# A nanobody against the DUF2470 domain-containing protein from Gemmatimonadota

## The surface being covered

The patch of target beneath this nanobody is built around an exposed tryptophan on a β-strand. Next to it on the strand lie a valine and an aspartate. A phenylalanine sits on a neighbouring loop, and a further loop adds another aspartate. The surface is therefore greasy and aromatic in the middle, with negative charge around it. A binder has to fill the first without clashing and answer the second with suitable polarity.

No assay was run: the structures are computed, and every effect on binding is a model's prediction.

Target sequence: MTTETTSALAPADVLAATRDFFLGDDRMVDAWVDTESDTHIAFCTFRGNLSVAAFPDPAGPDGTRIRVTTLREEGIVPRLLAYLALAHARPSNVGP

Starting nanobody: EVQLVESGGGLVQTGDSLRLSCAASGSISSSDNVAWFRQAPGKQRELVARVSSDGSTGYADFAKVRFTISRDTAKQTVYLQMSSLRPEDTAVYYCAVQRRTTNYWGQGTQVTVSS

Predicted structure:
């Protein structure tokens, strides 16, 4: 299964928030980082796998395109996307 | 830094048992999570079993009955006891340690199960 969405976070910040979702939570999905790069992070789980790719999308509505690909972790994708959506809602309302 | 060395793999027959060992060259902390992974040719690496810092264990469905993960803190060693081996268990088996923000991986040990 592959799902795409967008974010106002920079690609690196999307990947960092994804890492926090899977590893900063003290419960839930047993997820282990399998591979990672400047553009993606991939996890192994007991049921399958999940990866997130983030790349610039200047023609898009938010500036970053996110691609989530999973084998057998389809149920977690909505929670991950909601988490990523909330991650850009917080801090600095201070403009440049 | 933690260096991990797996051992105990080999060629066995269907129905056999094997015990894999993972030796750490540094201290494995009580706060570390430890796991076994496997990767068969042409397939993605998959999580087999883990033991968390609180001693709780978890297993993939294919391993839940036949495999047991254990940890010997005194020897700085983690084990995977595999029973009732099947040809589909043929893979390279990797030990991994998750320490806060860093994962450490072993180089893997080959397990081959003949019919």
């Amino acid at each position: 299964m592959t799902t795409e969405t967008t974010s106002a976070l920079a690609p690196a910040d999307v990947l960092a928030a994804t890492r926090d979702f899977f590893l900063g939570d003290d419960r839930m999905v047993d997820a282990w980082v399998d591979t990672e790069s400047d553009t993606h992070i991939a996890f192994c789980t007991f049921r399958g796998n999940l990866s997130v790719a983030a790349f610039p999308d200047p023609a898009g509505p938010d500036g970053t395109r996110i691609r989530v690909t999973t084998l057998r972790e389809e149920g977690i994708v909505p929670r991950l996307l909601a988490y990523l959506a909330l991650a850009h809602a917080r801090p600095s309302n201070v403009g440049p | 830094e933690v260096q991990l060395v797996e051992s105990g793999g080999g060629l066995v027959q269907t129905g056999d048992s094997l015990r894999l060992s993972c030796a750490a060259s540094g201290s494995i902390s009580s706060s570390d999570n430890v796991a076994w992974f496997r990767q068969a040719p042409g397939k993605q690496r998959e999580l087999v079993a883990r033991v968390s810092s609180d001693g709780s264990t978890g297993y993939a469905d294919f391993a839940k009955v036949r495999f047991t993960i254990s940890r010997d803190t005194a020897k700085q060693t983690v084990y995977l006891q595999m029973s009732s081996l099947r040809p589909e268990d043929t893979a390279v088996y990797y030990c991994a340690v998750q320490r806060r923000t860093t994962n450490y991986w072993g180089q893997g040990t080959q397990v081959t199960v003949s019919s």

Residues are numbered sequentially along each chain, not by an antibody scheme.

In the starting model, the nanobody's Asn33, Ala35, Phe37, Ala96 and Gln98 all pack against the target's Trp32. Its framework Leu47 covers target Thr45 and Phe46. Two binder arginines answer the acidic groups, Arg45 pairing with target Asp34 and Arg50 with target Asp30. In CDR3, Asn103 hydrogen-bonds to the backbone of target Val33. Each trial below made one substitution in the current lead, which at first was this starting design.

## Trial 1: Y59L

Replacing Tyr59 with leucine left predicted binding about the same, so the current lead stayed as it was. Tyr59 is at the end of CDR2, where it only grazed target Phe46, and Leu59 did no more. Swapping an aromatic ring for a smaller greasy chain probably matters little at so slight a contact.

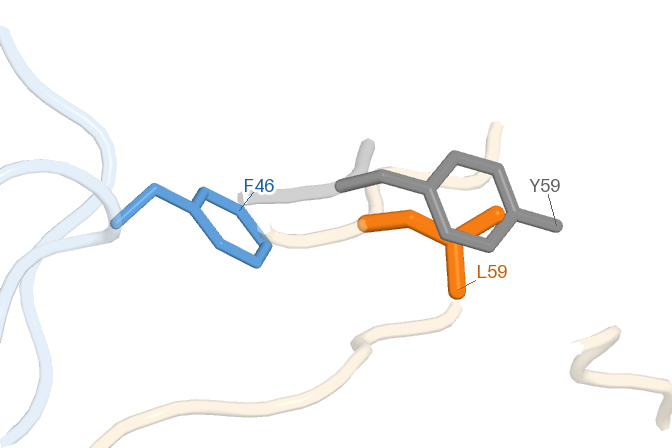
Close-up of Y59L, with the old side chain in gray, the new one in orange and target residue Phe46 in blue. Only one of the repeated predictions is pictured each time, with dashes for its possible hydrogen bonds; the discussion ignores those that don't recur across predictions.

## Trial 2: R100G

Removing the whole side chain of Arg100, in CDR3, made no real difference by the score, and the arginine was kept. Neither Arg100 nor Gly100 held a lasting contact with the target. The likely reading is that this positive charge was not being used.

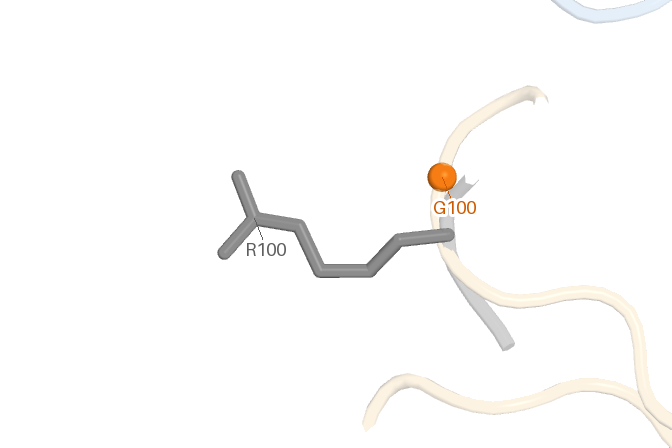
Close-up of R100G, where no target residue is close enough to be drawn.

## Trial 3: Y59R

With arginine at position 59, the design came out level with the lead in the prediction, and Tyr59 remained. Arg59 touched target Phe46 as lightly as the tyrosine had. A positive charge seems to find no useful partner here, even on a target with acidic groups nearby.

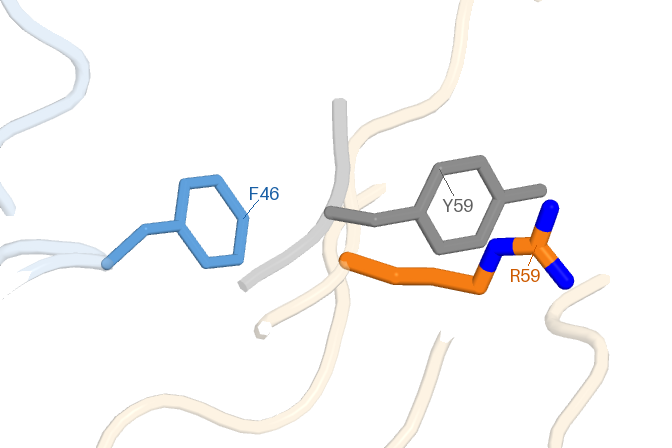
Close-up of Y59R, with target residue Phe46.

## Trial 4: A96F

Putting phenylalanine in place of Ala96 is predicted to weaken binding, and the substitution was dropped. Ala96, at the start of CDR3, lay against target Trp32. The model could not place the Phe96 variant reliably, so its contacts cannot be read. Bulk is the probable problem: an aromatic ring needs far more room than a methyl group.

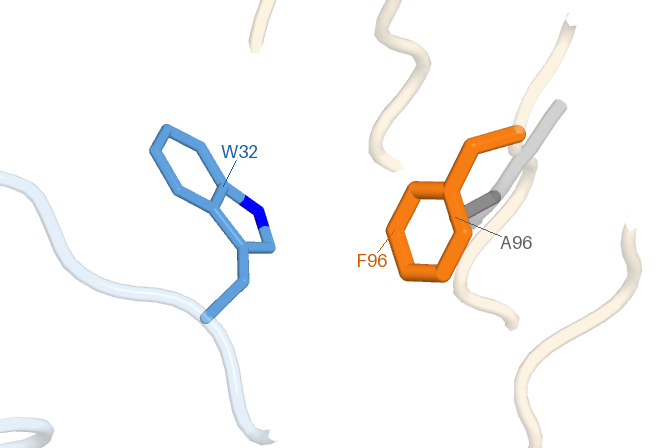
Close-up of A96F, with target residue Trp32.

## Trial 5: V34T

Exchanging Val34 for threonine was neutral by the score, leaving the lead unchanged. This CDR1 residue made only marginal contact with target Trp32, and so did Thr34. The two side chains are close in size, which may be why the added hydroxyl neither helped nor hurt.

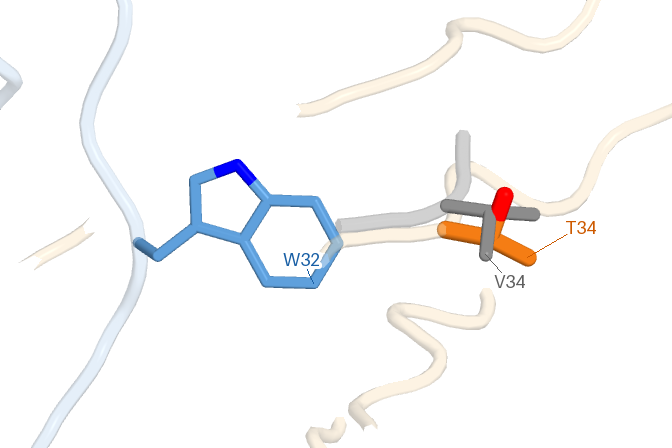
Close-up of V34T, with target residue Trp32.

## Trial 6: Y59F

Phenylalanine at position 59 was predicted to bind about as well as tyrosine, and the lead was not altered. The substitution removes only a hydroxyl, and the faint contact with target Phe46 was the same before and after. That hydroxyl was probably contributing little.

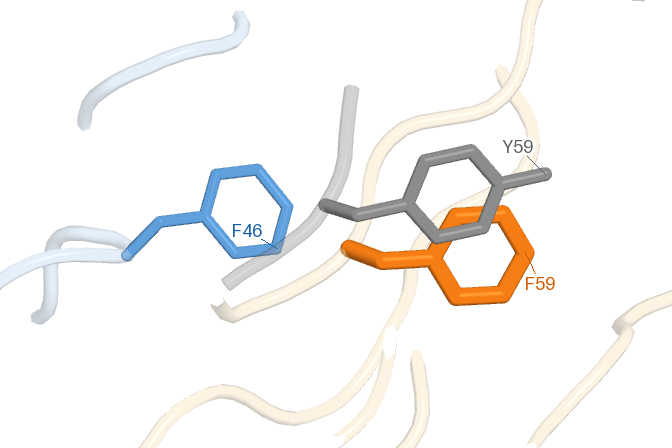
Close-up of Y59F, with target residue Phe46.

## Trial 7: A35K

Lysine in place of Ala35 came out behind in the prediction, so the alanine stayed. Ala35, in CDR1, packed its small side chain on target Trp32. No dependable placement emerged for the lysine variant. A long, charged chain is likely a poor replacement for a small, nonpolar one against that tryptophan.

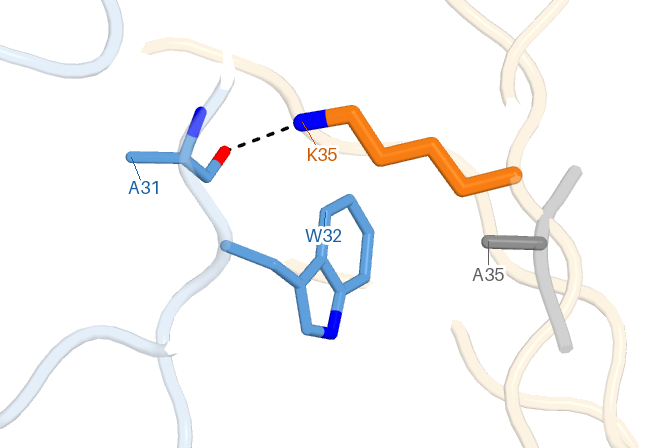
Close-up of A35K, with target residues Ala31 and Trp32.

## Trial 8: Y59A

Cutting Tyr59 back to alanine gave no meaningful change in predicted binding, and the current lead stood. Ala59 still brushed target Phe46. Leucine, arginine, phenylalanine and alanine all ranked level with tyrosine here, which suggests a position at the margin of the interface.

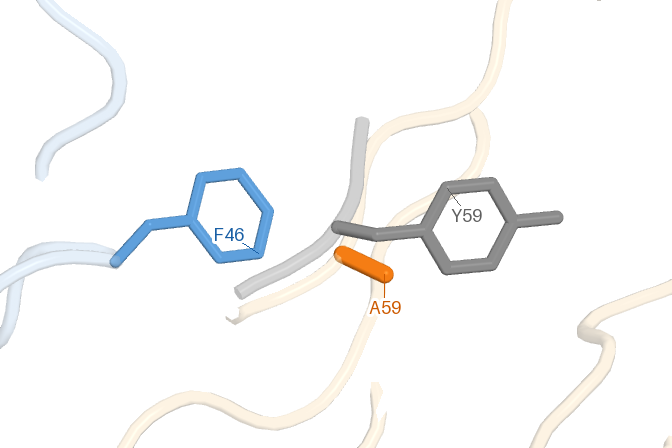
Close-up of Y59A, with target residue Phe46.

## Trial 9: N103Q

Lengthening Asn103 to glutamine is predicted to strengthen binding, and the variant became the current lead. Asn103, late in CDR3, had one listed contact, a side-chain hydrogen bond to the backbone of target Val33. Gln103 kept that bond and also packed against target Trp32 and Val33. The extra length, with the amide retained, probably accounts for the added packing.

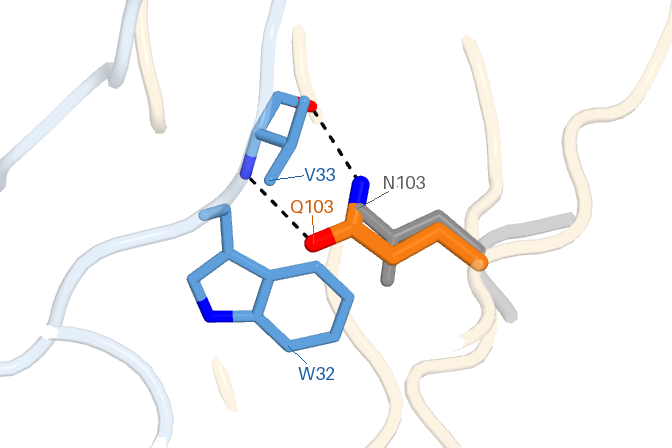
Close-up of N103Q, with target residues Trp32 and Val33.

## Trial 10: Q103E

Changing the new Gln103 to glutamate was far inferior by the score, so glutamine was retained. The two side chains are nearly the same size, but glutamate is normally negatively charged. The model gave no trustworthy pose in which to see what became of the contacts with target Trp32 and Val33. An unfavourable charge beside an acidic surface is the likeliest explanation.

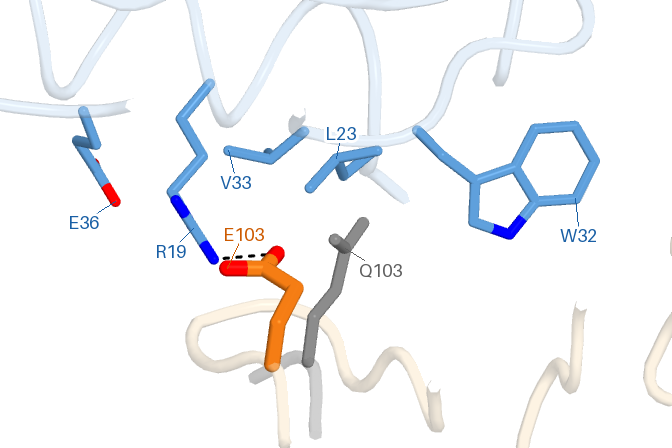
Close-up of Q103E, with target residues Arg19, Leu23, Trp32, Val33 and Glu36.

## Trial 11: T101S

Serine for Thr101 ranked on a par with the lead, which was left as it was. The backbone of this CDR3 residue hydrogen-bonds to target Arg19, and that bond survived. What disappeared was the packing on target Leu23, presumably because serine lacks threonine's methyl group. By this prediction, that small greasy contact was worth little.

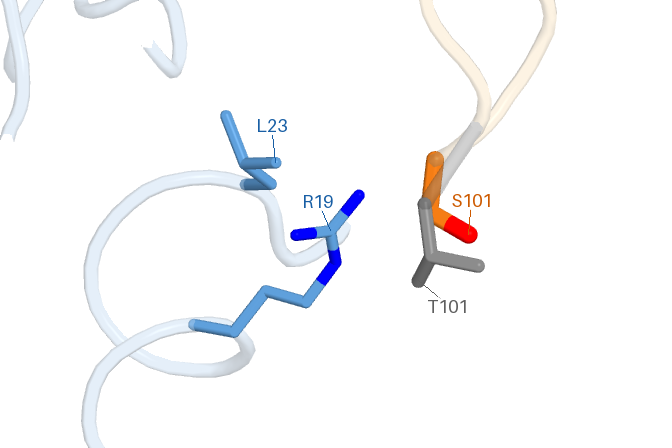
Close-up of T101S, with target residues Arg19 and Leu23.

## Trial 12: G58A

Adding a methyl group at Gly58 did not shift predicted binding appreciably, and glycine was kept. Gly58, in CDR2, had only skimmed target Phe46. Ala58 packed on it properly, and the binder's nearby Ala60 gained packing there too. Why these extra contacts brought no gain is not evident from the model.

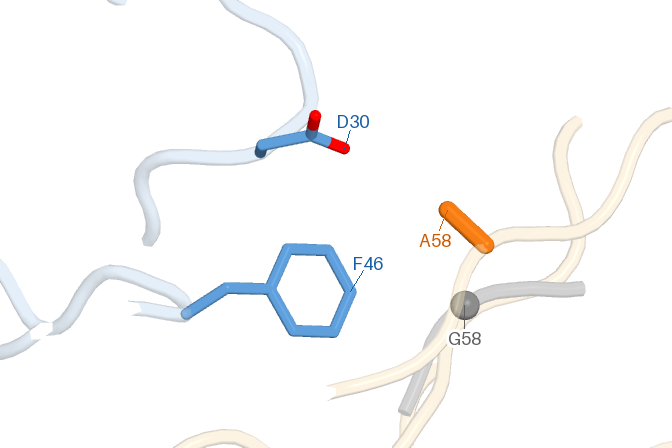
Close-up of G58A, with target residues Asp30 and Phe46.

## Trial 13: Q98E

Turning Gln98 into glutamate is predicted to weaken binding greatly, and the lead did not change. In the lead, this CDR3 side chain hydrogen-bonded to the backbone of target Ala31 and packed on target Trp32. The glutamate variant could not be positioned with confidence. As size barely changes, the new negative charge is the natural suspect.

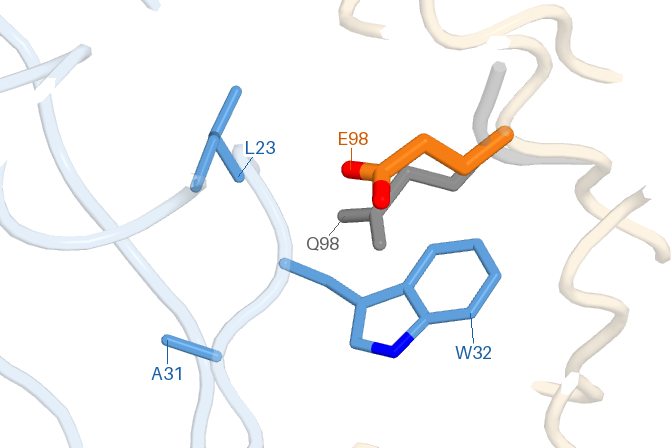
Close-up of Q98E, with the variant laid onto the earlier design's pose and target residues Leu23, Ala31 and Trp32.

## Trial 14: Q103D

Aspartate at position 103 fell far behind in the prediction, so Gln103 held its place. It is both shorter than glutamine and negatively charged, and again the predicted complex was too uncertain to read. Asn103, equally short but neutral, had been workable in the starting design, which points to charge more than length.

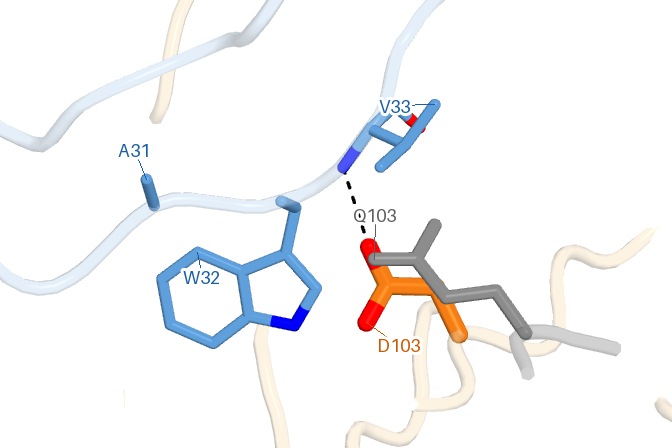
Close-up of Q103D, with target residues Ala31, Trp32 and Val33.

## Trial 15: S52T

Threonine in place of Ser52 came out ahead in the prediction, and it joined Gln103 in the current lead. Neither Ser52 nor Thr52, in CDR2, made a lasting contact with the target in these models. The contacts therefore do not explain the improvement.

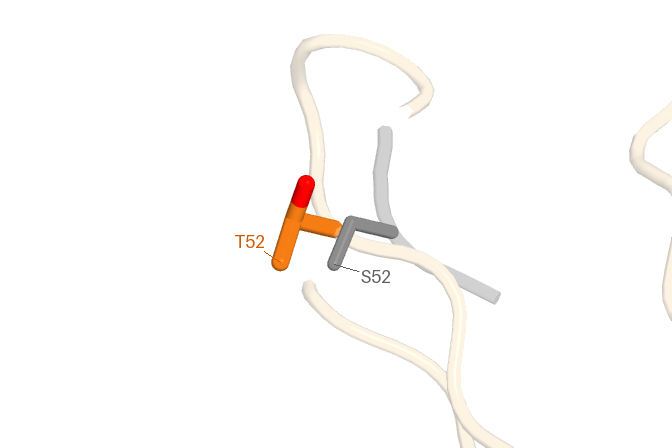
Close-up of S52T, where no target residue is close enough to be drawn.

## Trial 16: G58Y

Tyrosine at position 58 was much inferior by the score, and Gly58 stayed in the lead. The glycine had lain lightly against target Phe46, whereas the tyrosine variant yielded no reliable arrangement. Alanine had been tolerated here, so the size of the tyrosine side chain is the probable difficulty.

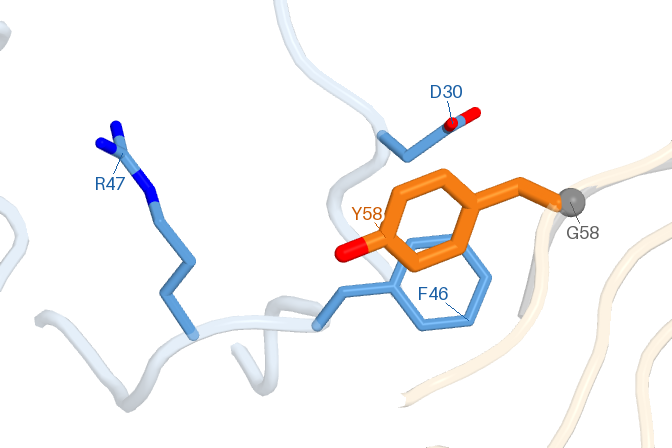
Close-up of G58Y, with the variant laid onto the earlier design's pose and target residues Asp30, Phe46 and Arg47.

## Trial 17: Q103D

This trial repeated the aspartate substitution, now with Thr52 present, and predicted binding again dropped sharply. The lead kept Gln103, with its packing on target Trp32 and Val33 and its hydrogen bond to the Val33 backbone. The aspartate variant once more lacked a believable pose. Thr52 evidently did not offset the penalty, which still fits an unwelcome negative charge.

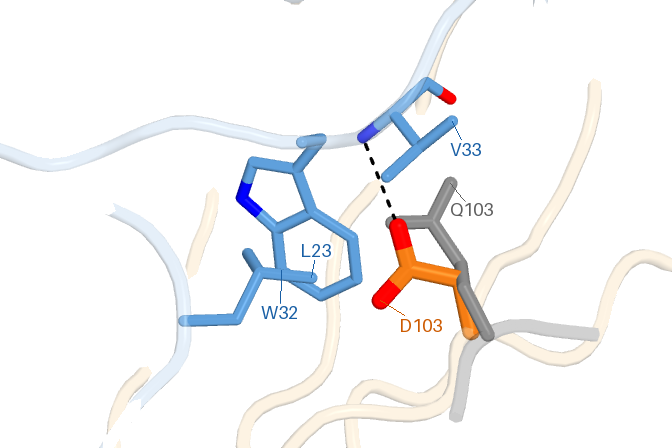
Close-up of Q103D, with target residues Leu23, Trp32 and Val33.

## Trial 18: Q98R

Replacing Gln98 with arginine is predicted to strengthen binding, and the change was carried into the lead. Gln98 had hydrogen-bonded to target Arg27 and to the backbone of Ala31, while packing on Trp32. Arg98 gave up the Arg27 bond but kept the other two contacts, adding packing on target Leu23 and a hydrogen bond to the backbone of Met28. Elsewhere, binder Asn33 gained a hydrogen bond to target Asp26, Thr52 packed on Val29, and Trp105 packed on Asp34. Arginine's greater length probably helps it reach the added neighbours.

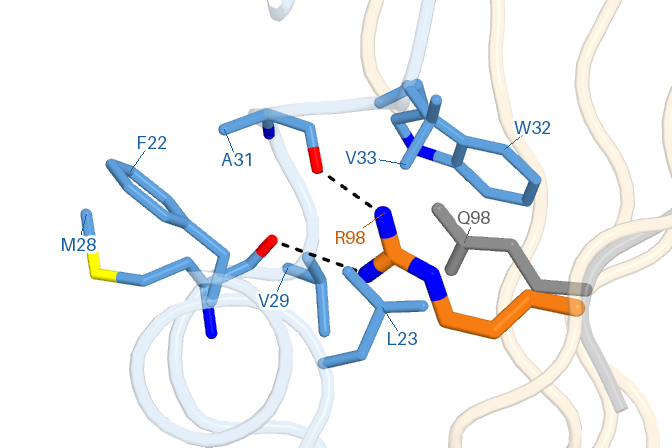
Close-up of Q98R, with target residues Phe22, Leu23, Met28, Val29, Ala31, Trp32 and Val33.

## The final design

The best design overall is the one that emerged from the last trial. It carries N103Q, S52T and Q98R, and is predicted to bind far better than the starting nanobody. The model is only moderately confident in its interface.

Final nanobody: EVQLVESGGGLVQTGDSLRLSCAASGSISSSDNVAWFRQAPGKQRELVARVTSDGSTGYADFAKVRFTISRDTAKQTVYLQMSSLRPEDTAVYYCAVRRRTTQYWGQGTQVTVSS

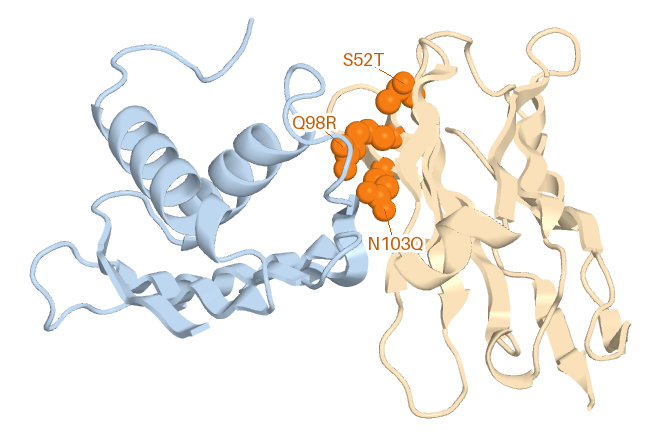
The whole final complex, with the target in pale blue, the binder in pale orange and the side chains that differ from the start as orange spheres.

## What this target wants from a binder

The predictions favor small, nonpolar side chains where the binder sits close against target Trp32. Ala35 and Ala96 do this job, and the one larger replacement tried at each, lysine and phenylalanine respectively, ranked worse.

CDR3 positions 98 and 103 carry much of what was learned. At 103, a neutral amide is favored, with glutamine ahead of asparagine, while both acids fared far worse. At 98, arginine ranked above glutamine and glutamate far below it. Negative charge is best avoided at both positions.

In CDR2, position 58 should stay small: glycine and alanine ranked alike, but tyrosine did badly. Threonine is preferred to serine at 52, for reasons the contacts leave open. Position 59 accepted every side chain tried, so it offers freedom but little expected gain.

The framework contributes too. In the final model Arg45 pairs with target Asp34, Arg50 in CDR2 pairs with Asp30, and Phe37 and Leu47 cover greasy surface that includes Trp32. None of these four was varied, so their importance is inferred from contacts alone. Keeping them is the cautious choice.